A phenylalanine on a helix of the target, a ComF family protein from Atopococcus tabaci, is the landmark of this site. It belongs to a hydrophobic patch bordered by charged side chains, and the binder is a helical miniprotein of 77 residues. All structures and all gains or losses in binding come from computation, with no measurement to confirm them.

Target sequence: MKWKKQYPHKDFSHTALYVYEGLFREWLQAYKFKGDYRLASFFRSDLRQAIRSLKPIDIIIPIPVSEASLRKRGFNQVEGLLEAASIPFLPVLEHIGRGKKQSEKKRAERLNSPQPFQIKEAFKEKIKNKRVLIVDDVYTTGRTIFHAREVLEKEKTAQIQTLTLAR

Starting binder: MSESDEAFLRRAERFAEELEKDAKEDFDEILAMVRAGESLETIEERVEEAKERYDPYGQFALLVLRELAERIERAKQ

Folding the sequences together gives this model.
Amino acid sequence: MKWKKQYPHKDFSHTALYVYEGLFREWLQAYKFKGDYRLASFFRSDLRQAIRSLKPIDIIIPIPVSEASLRKRGFNQVEGLLEAASIPFLPVLEHIGRGKKQSEKKRAERLNSPQPFQIKEAFKEKIKNKRVLIVDDVYTTGRTIFHAREVLEKEKTAQIQTLTLAR
Amino acid sequence: MSESDEAFLRRAERFAEELEKDAKEDFDEILAMVRAGESLETIEERVEEAKERYDPYGQFALLVLRELAERIERAKQ
């Protein structure tokens, strides 16, 4: 079930600041794929303004980077954006490959979409009844956002909004 | 230049403060060309010639000037 097609009647809120083309694509290549952390600040004003324009938010949750991507790039690109904008966040999510049971993956694998994320135990109580914002860099198929929403919805958060720089 | 183009330029100039000396000199020269109303083709050629000398940060700074020139050209039409 794809979240857009499967949730046409759901009250969900996703914001993308840019179209993934032109200058944004060049920026992303330099920042994310060539690993130039200094570029994190270029869109900081737009990011701050976008977050300020959303419904009230208690906790900002970046999409985690995989171990392979972290080793290759050297940093979490989403955390870098938030840090450059001086936006507090909690690193609530992690990839399941950190000793997680195979059974948790099976709950998400229906059809073609295995769940890659879990909530770090230390944060489960901190997010209950909280209004949360999931942040990622690019929205493509919505799969990453869907999986993050799915995990967070199980923990009785009060509201979930999502934001990417582009789609 | 519109107000939104001026705001975009100010962001670019602040970003350019971190450039190494040679990249900053190219940035300032190309920006002067944009402000002087040089053709988009001329600015694009100058950006493409210069950007290959630099790291990703320097390349991006020069591409921002190309984007500014493209915006200005569209506004004429």
């Amino acid at each position: 079930m794809k979240w857009k097609k499967q949730y046409p009647h759901k009250d969900f809120s996703h914001t993308a600041l840019y179209v993934y083309e032109g200058l944004f694509r060049e920026w992303l290549q330099a920042y994310k794929f060539k690993g130039d952390y200094r570029l994190a600040s270029f869109f900081r004003s737009d990011l701050r303004q976008a977050i300020r324009s959303l419904k009230p938010i208690d906790i900002i949750i970046p999409i985690p980077v995989s171990e392979a991507s972290l080793r290759k790039r050297g940093f979490n690109q989403v955390e870098g954006l938030l840090e450059a904008a001086s936006i507090p966040f909690l690193p609530v999510l992690e990839h399941i490959g950190r000793g997680k049971k195979q059974s948790e993956k099976k709950r998400a694998e229906r059809l073609n979409s295995p769940q890659p994320f879990q909530i770090k135990e230390a944060f489960k109580e901190k997010i209950k009844n909280k209004r949360v914002l999931i942040v990622d860099d690019v929205y493509t198929t919505g799969r990453t956002i869907f999986h993050a929403r799915e995990v967070l919805e199980k923990e009785k958060t009060a509201q979930i909004q999502t934001l990417t720089l582009a789609r | 230049m519109s107000e939104s183009d001026e705001a975009f330029l100010r962001r670019a100039e602040r970003f350019a403060e971190e450039l190494e000396k040679d990249a900053k000199e190219d940035f300032d020269e190309i920006l002067a060309m944009v402000r002087a109303g040089e053709s988009l083709e001329t600015i694009e050629e100058r950006v493409e010639e210069a950007k290959e000398r630099y790291d990703p940060y320097g390349q991006f700074a020069l591409l921002v000037l190309r984007e500014l020139a493209e915006r200005i050209e569209r506004a004429k039409q």

Edited residues always belong to the binder, and the partners they touch belong to the target. Each design is built on the running best, at first the starting binder, and compared with it.

## Design 1: position 15

Phe15→Tyr adds a hydroxyl to a ring in helix 1 that rests against target Leu39 and Phe42. The predicted effect is negative, and the model cannot place the binder reliably. A hydroxyl may be costly to bury among nonpolar partners.

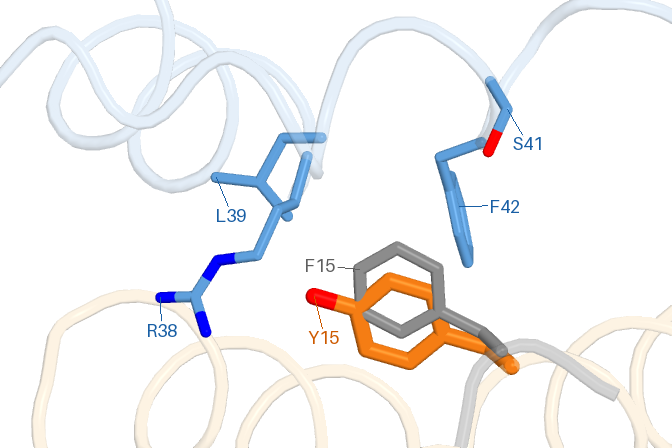
Phe15→Tyr near target Leu39 and Phe42, with the old side chain gray, the new one orange and target residues blue. The close-ups each come from a single predicted structure, whose polar contacts are dashed; the text counts only contacts that most of the models share.

## Design 2: positions 14 and 64

In Arg14→Lys + Val64→Ile, the old arginine lies near the like-charged target Arg44, while the valine, in helix 4, touches Leu23 and Phe42. The predicted effect is about neutral, so the running best stays. Lys14 only grazes Arg44, and Ile64 keeps Phe42 but loses Leu23. Both edits may be harmless, or small effects may cancel.

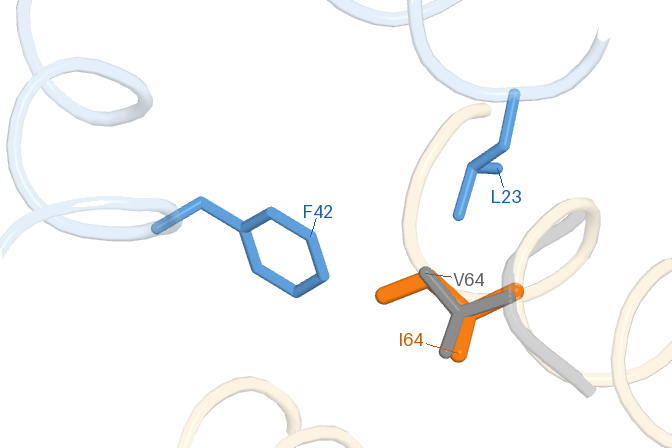
Val64→Ile beside target Leu23 and Phe42.

## Design 3: positions 8 and 67

Phe8→Val + Glu67→Ile replaces two residues that reach target Leu23, from helices 1 and 4 respectively. A strongly negative effect is predicted, with no dependable binding arrangement. Valine may be too short to cover Leu23, but the edits cannot be judged separately.

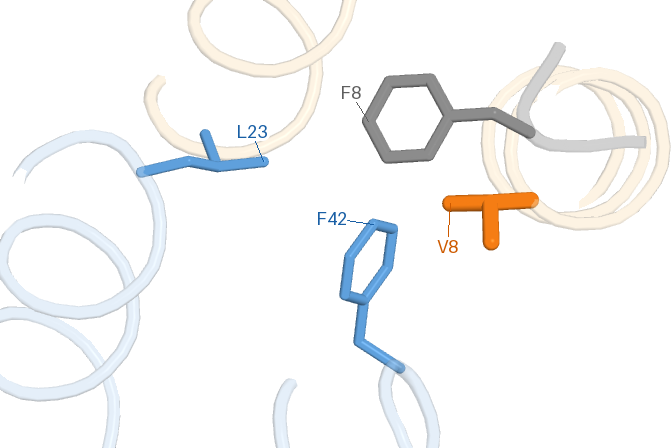
Phe8→Val, overlaid on the earlier pose, with target Leu23 and Phe42.

## Design 4: positions 56 and 64

Pro56→Arg + Val64→Glu introduces two charges into helix 4, where the proline touches target Ala30 and Lys34 and the valine meets Leu23 and Phe42. The predicted effect is strongly negative, and the binder's placement becomes uncertain. Arginine could repel Lys34, and glutamate would bring a carboxylate into a greasy spot; either might suffice.

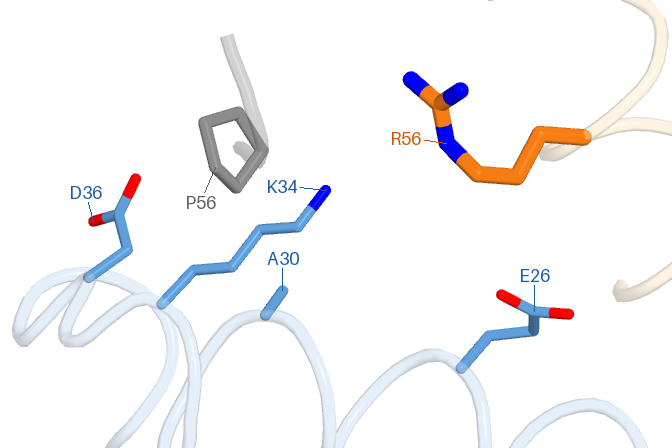
Pro56→Arg, overlaid on the earlier pose, near target Ala30, Lys34 and Asp36.

## Design 5: positions 55, 59 and 60

Next comes Asp55→Leu + Gln59→Asn + Phe60→His. Asp55, in a loop, forms a salt bridge with target Arg38 and sits near the like-charged Asp36. Gln59 brushes Lys34, and Phe60, in helix 4, nestles among Leu23, Glu26, Trp27, Leu39 and Phe42.

Together the edits have a large negative predicted effect, and no trustworthy complex emerges. Leucine cannot form the salt bridge, and histidine is smaller and more polar than phenylalanine, so there are at least two plausible causes.

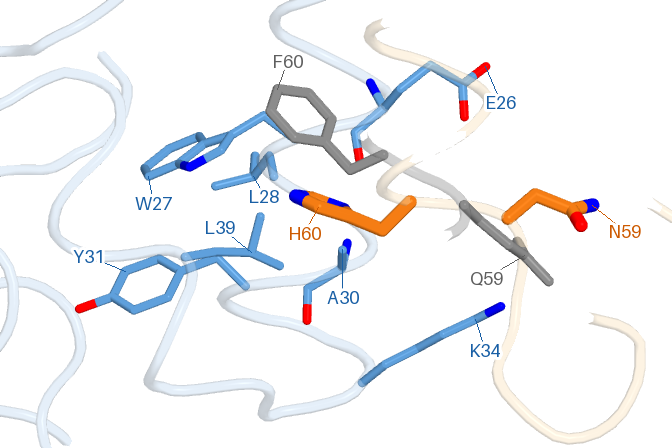
Phe60→His + Gln59→Asn, overlaid on the earlier pose, with target Trp27, Lys34 and Leu39.

## Design 6: positions 56 and 60

Pro56→Glu + Phe60→Leu changes the proline beside target Ala30 and Lys34 and the ring in the middle of the patch. The prediction is strongly negative, without a credible pose. Leucine may underfill the ring's space, while glutamate could be repelled by target Asp36.

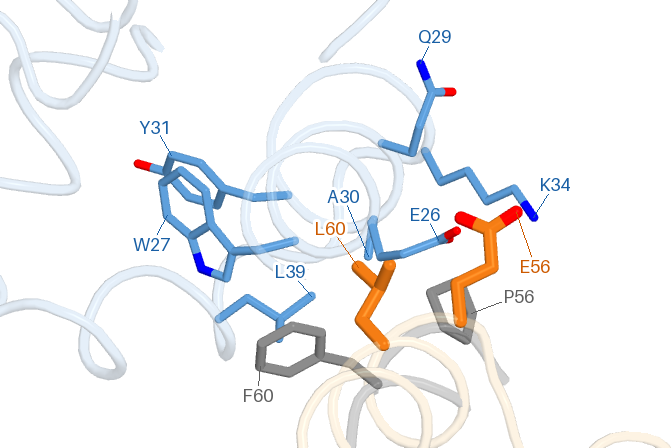
Phe60→Leu + Pro56→Glu, overlaid on the earlier pose, near target Trp27, Ala30 and Lys34.

## Design 7: positions 8, 15 and 67

Phe8→Val + Phe15→Trp + Glu67→Lys alters two contacts with target Leu23 and enlarges the ring against Leu39 and Phe42. Its predicted effect is strongly negative, and the docking is unresolved. Sharing Val8 with design 3 casts suspicion on that edit, although both designs also remove Glu67.

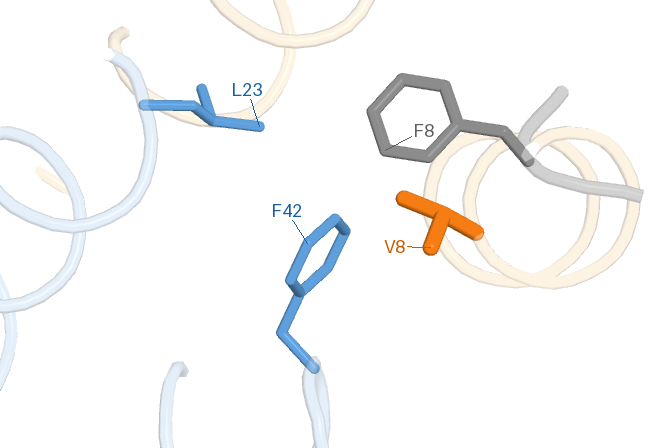
Phe8→Val, overlaid on the earlier pose, beside target Leu23 and Phe42.

## Design 8: position 56

Pro56→Asn acts alone, at the start of helix 4, where proline meets target Ala30 and Lys34. The predicted effect is positive, and this becomes the running best.

Asn56 touches Lys34 and Asp36, while binder Tyr57 slips away from Leu39 in this model. A small, neutral amide probably suits a spot between opposite charges, since it can donate and accept hydrogen bonds without repelling either neighbor.

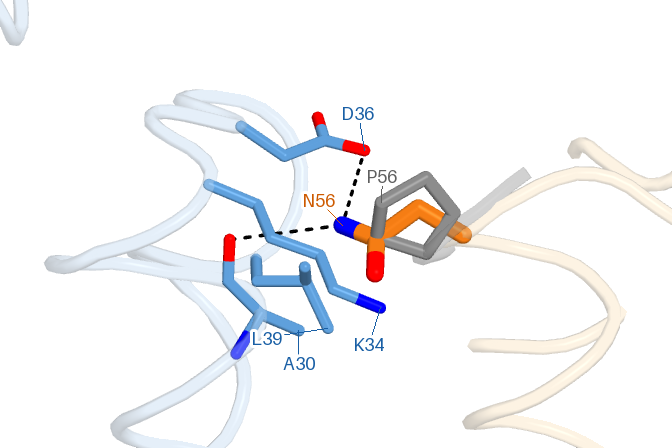
Pro56→Asn among target Ala30, Lys34, Asp36 and Leu39.

## Design 9: positions 11, 44 and 76

Of the residues changed in Arg11→Lys + Glu44→Arg + Lys76→Gln, only Arg11, in helix 1, steadily engages the target, leaning on Phe42 and forming a salt bridge with Asp46. A positive effect is predicted, and all three edits are carried forward.

Lys11 keeps both interactions, while binder Arg44 in helix 3 and Gln76 in helix 4 find no lasting partners. The contacts do not explain the gain.

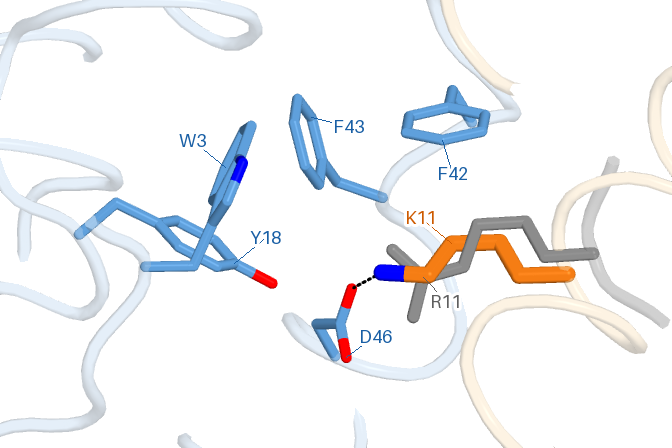
Arg11→Lys with target Tyr18, Phe42 and Asp46.

## Design 10: positions 5 and 18

Asp5→Asn + Glu18→Gly removes two acidic side chains from helix 1, neither in steady contact with the target. The predicted effect is positive, making this the running best. The replacements stay off the interface too, so any benefit is presumably indirect, perhaps through overall charge.

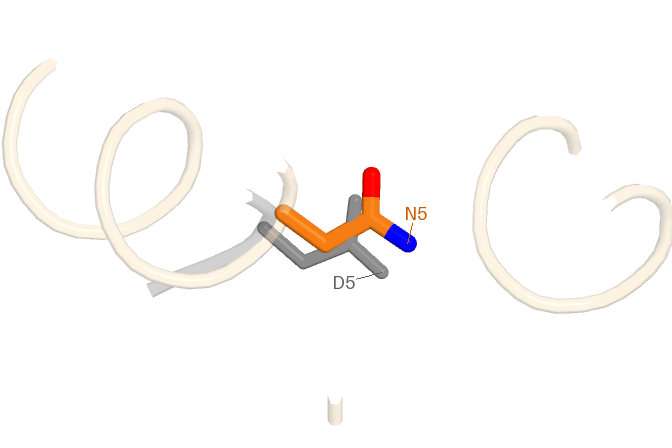
Asp5→Asn, with no target residue close enough to draw.

## Design 11: positions 56 and 57

In the running best, Asn56 touches target Ala30, Lys34 and Asp36, and Tyr57 lies against Arg38 and Leu39. For Asn56→Tyr + Tyr57→Phe, the predicted effect is strongly negative. Tyr56 loses Asp36, whereas Phe57 keeps both partners. A bulky ring at 56 may fit this polar edge poorly, though the missing hydroxyl at 57 could also matter.

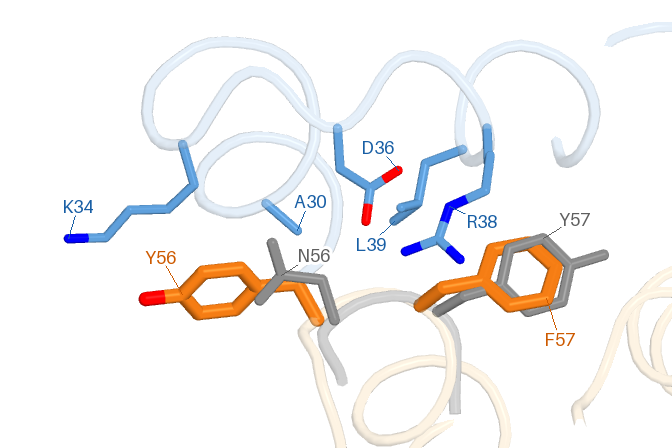
Asn56→Tyr + Tyr57→Phe near target Lys34, Asp36, Arg38 and Leu39.

## Design 12: positions 15 and 60

Phe15→Trp + Phe60→Leu resizes the two rings that share target Leu39 and Phe42. The predicted effect comes out negative.

Trp15 keeps both partners, but Leu60 loses Leu23 and Glu26. Binder Tyr57 leaves Arg38, while Asn56 gains Leu39 and a hydrogen bond to Asp36. Those gains apparently fail to offset poorer packing in the center.

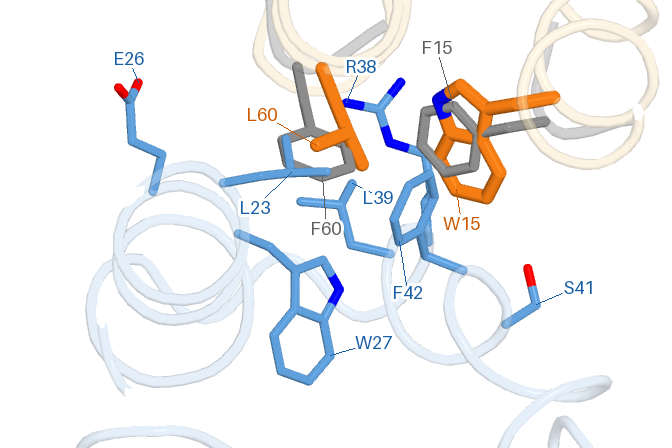
Phe60→Leu + Phe15→Trp with target Leu23, Trp27, Leu39 and Phe42.

## Design 13: positions 15, 57 and 60

Phe15→Leu + Tyr57→Ser + Phe60→Ile removes three aromatic rings that all touch target Leu39. Here the predicted effect is large and negative.

Leu15 retains its partners, and Ser57 trades Arg38 and Leu39 for a hydrogen bond to Asp36. Ile60 picks up Ala30 but loses Leu23 and Phe42. The smaller side chains probably leave the patch poorly covered.

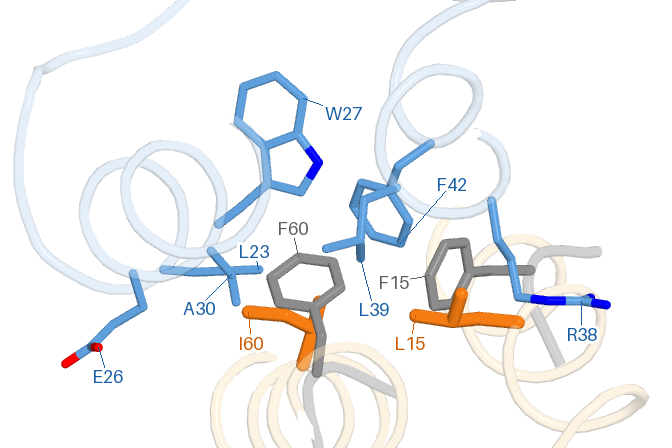
Phe60→Ile + Phe15→Leu near target Trp27, Leu39 and Phe42.

## Design 14: position 15

Phe15→Lys puts a flexible, charged chain in place of the ring against target Leu39 and Phe42. On its own, it has a strongly negative predicted effect.

Lys15 still touches Phe42, hydrogen-bonds to its backbone and forms a salt bridge with Asp46, but it abandons Leu39. Even well-matched polar contacts seem a poor substitute for a snug nonpolar ring here.

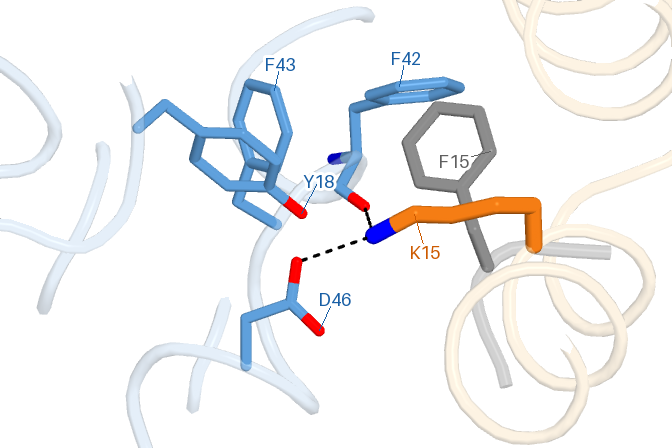
Phe15→Lys, with the old binder overlaid on the new pose, near target Phe42 and Asp46.

## Design 15: positions 11 and 57

The edits are Lys11→Gln + Tyr57→Phe. In the running best, Lys11 hydrogen-bonds to target Tyr18 as well as touching Phe42 and pairing with Asp46; Tyr57 meets Arg38 and Leu39. The predicted effect is negative.

Gln11 stays on Phe42 and bonds to its backbone, but loses Tyr18 and the salt bridge. Since Phe57 keeps its partners, the lost charge is a likely cause, though it is not isolated.

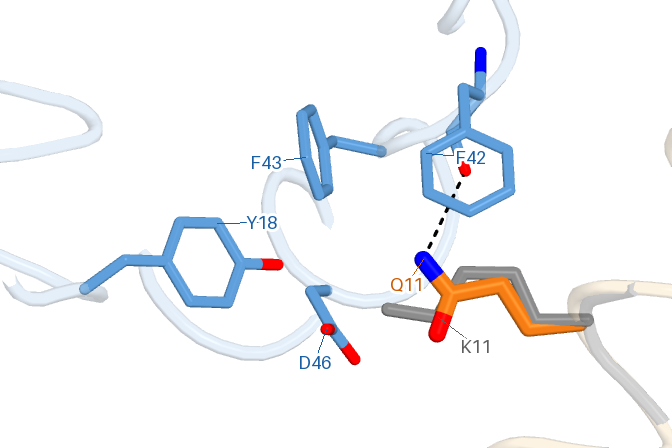
Lys11→Gln with target Tyr18, Phe42 and Asp46.

## Design 16: positions 8, 11 and 66

Phe8→Met + Lys11→Arg + Arg66→Lys changes the ring on target Leu23, the lysine joining Tyr18, Phe42 and Asp46, and an arginine that skims Glu26. A negative effect is predicted.

Met8 still reaches Leu23, Arg11 keeps Phe42 and Asp46 but loses Tyr18, and Lys66 has no steady partner. Binder Asn56 gains hydrogen bonds to Asp36 and the Ala30 backbone. Losing the Tyr18 bond or the ring at 8 may outweigh these.

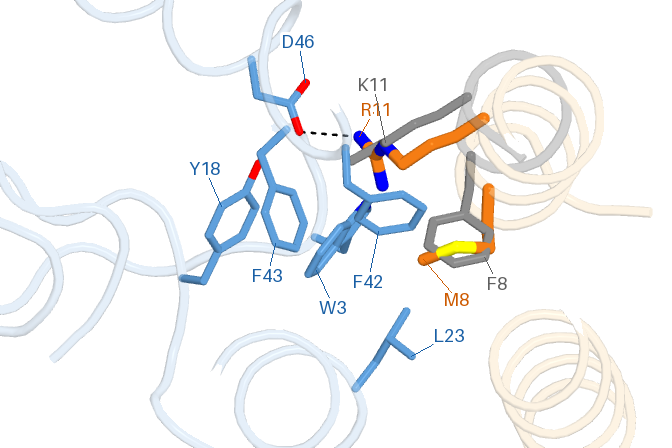
Lys11→Arg + Phe8→Met near target Tyr18, Leu23, Phe42 and Asp46.

## Design 17: positions 8, 11 and 60

Phe8→Tyr + Lys11→Val + Phe60→Tyr adds hydroxyls to the rings on target Leu23 and in the central pocket, and removes the charge paired with Asp46. The predicted effect is strongly negative, with the binder's position left in doubt. Buried hydroxyls and the missing salt bridge could each contribute.

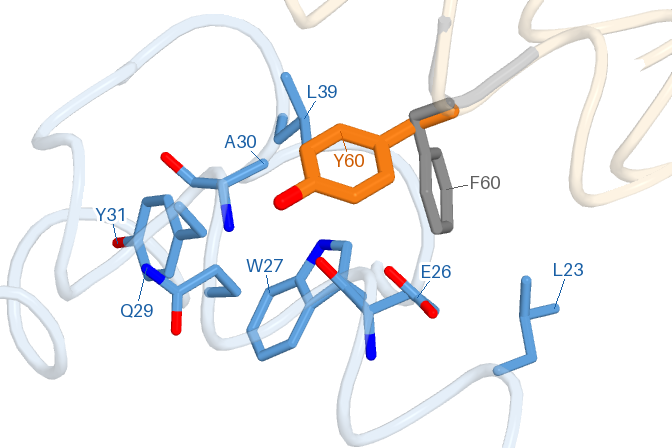
Phe60→Tyr, overlaid on the earlier pose, among target Leu23, Glu26, Trp27 and Leu39.

## What the target wants

The overall best is design 10, which carries Asp5→Asn + Arg11→Lys + Glu18→Gly + Glu44→Arg + Pro56→Asn + Lys76→Gln. Its interface is confidently modelled, and its predicted binding is far better than that of the start.

Final binder: MSESNEAFLRKAERFAEGLEKDAKEDFDEILAMVRAGESLETIRERVEEAKERYDNYGQFALLVLRELAERIERAQQ

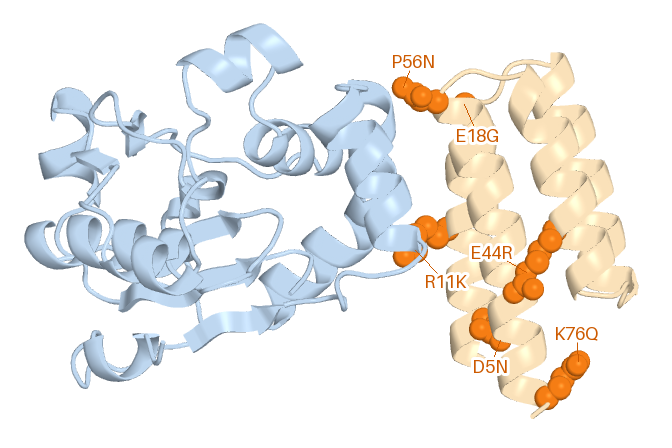
The final complex, with the target pale blue, the binder pale orange and side chains that differ from the start as orange spheres.

The predictions favor a nonpolar center, with binder Phe15 and Phe60 on target Leu39 and Phe42, supported by Phe8 and Val64 on Leu23. The evidence is clearest at 15, where single edits to tyrosine and lysine both lose ground. Every design that changes Phe8 or Phe60 also fares worse, but always with other edits present.

Around that center, they favor a small neutral amide at 56, between target Lys34 and Asp36, and a positive charge at 11, probably lysine, facing Asp46 and Tyr18. The best design also retains Asp55 and Tyr57 against Arg38, although neither is tested alone. On these predictions, avoid shrinking the central rings, putting hydroxyls or charges into the hydrophobic patch, or trading its packing for extra polar bonds.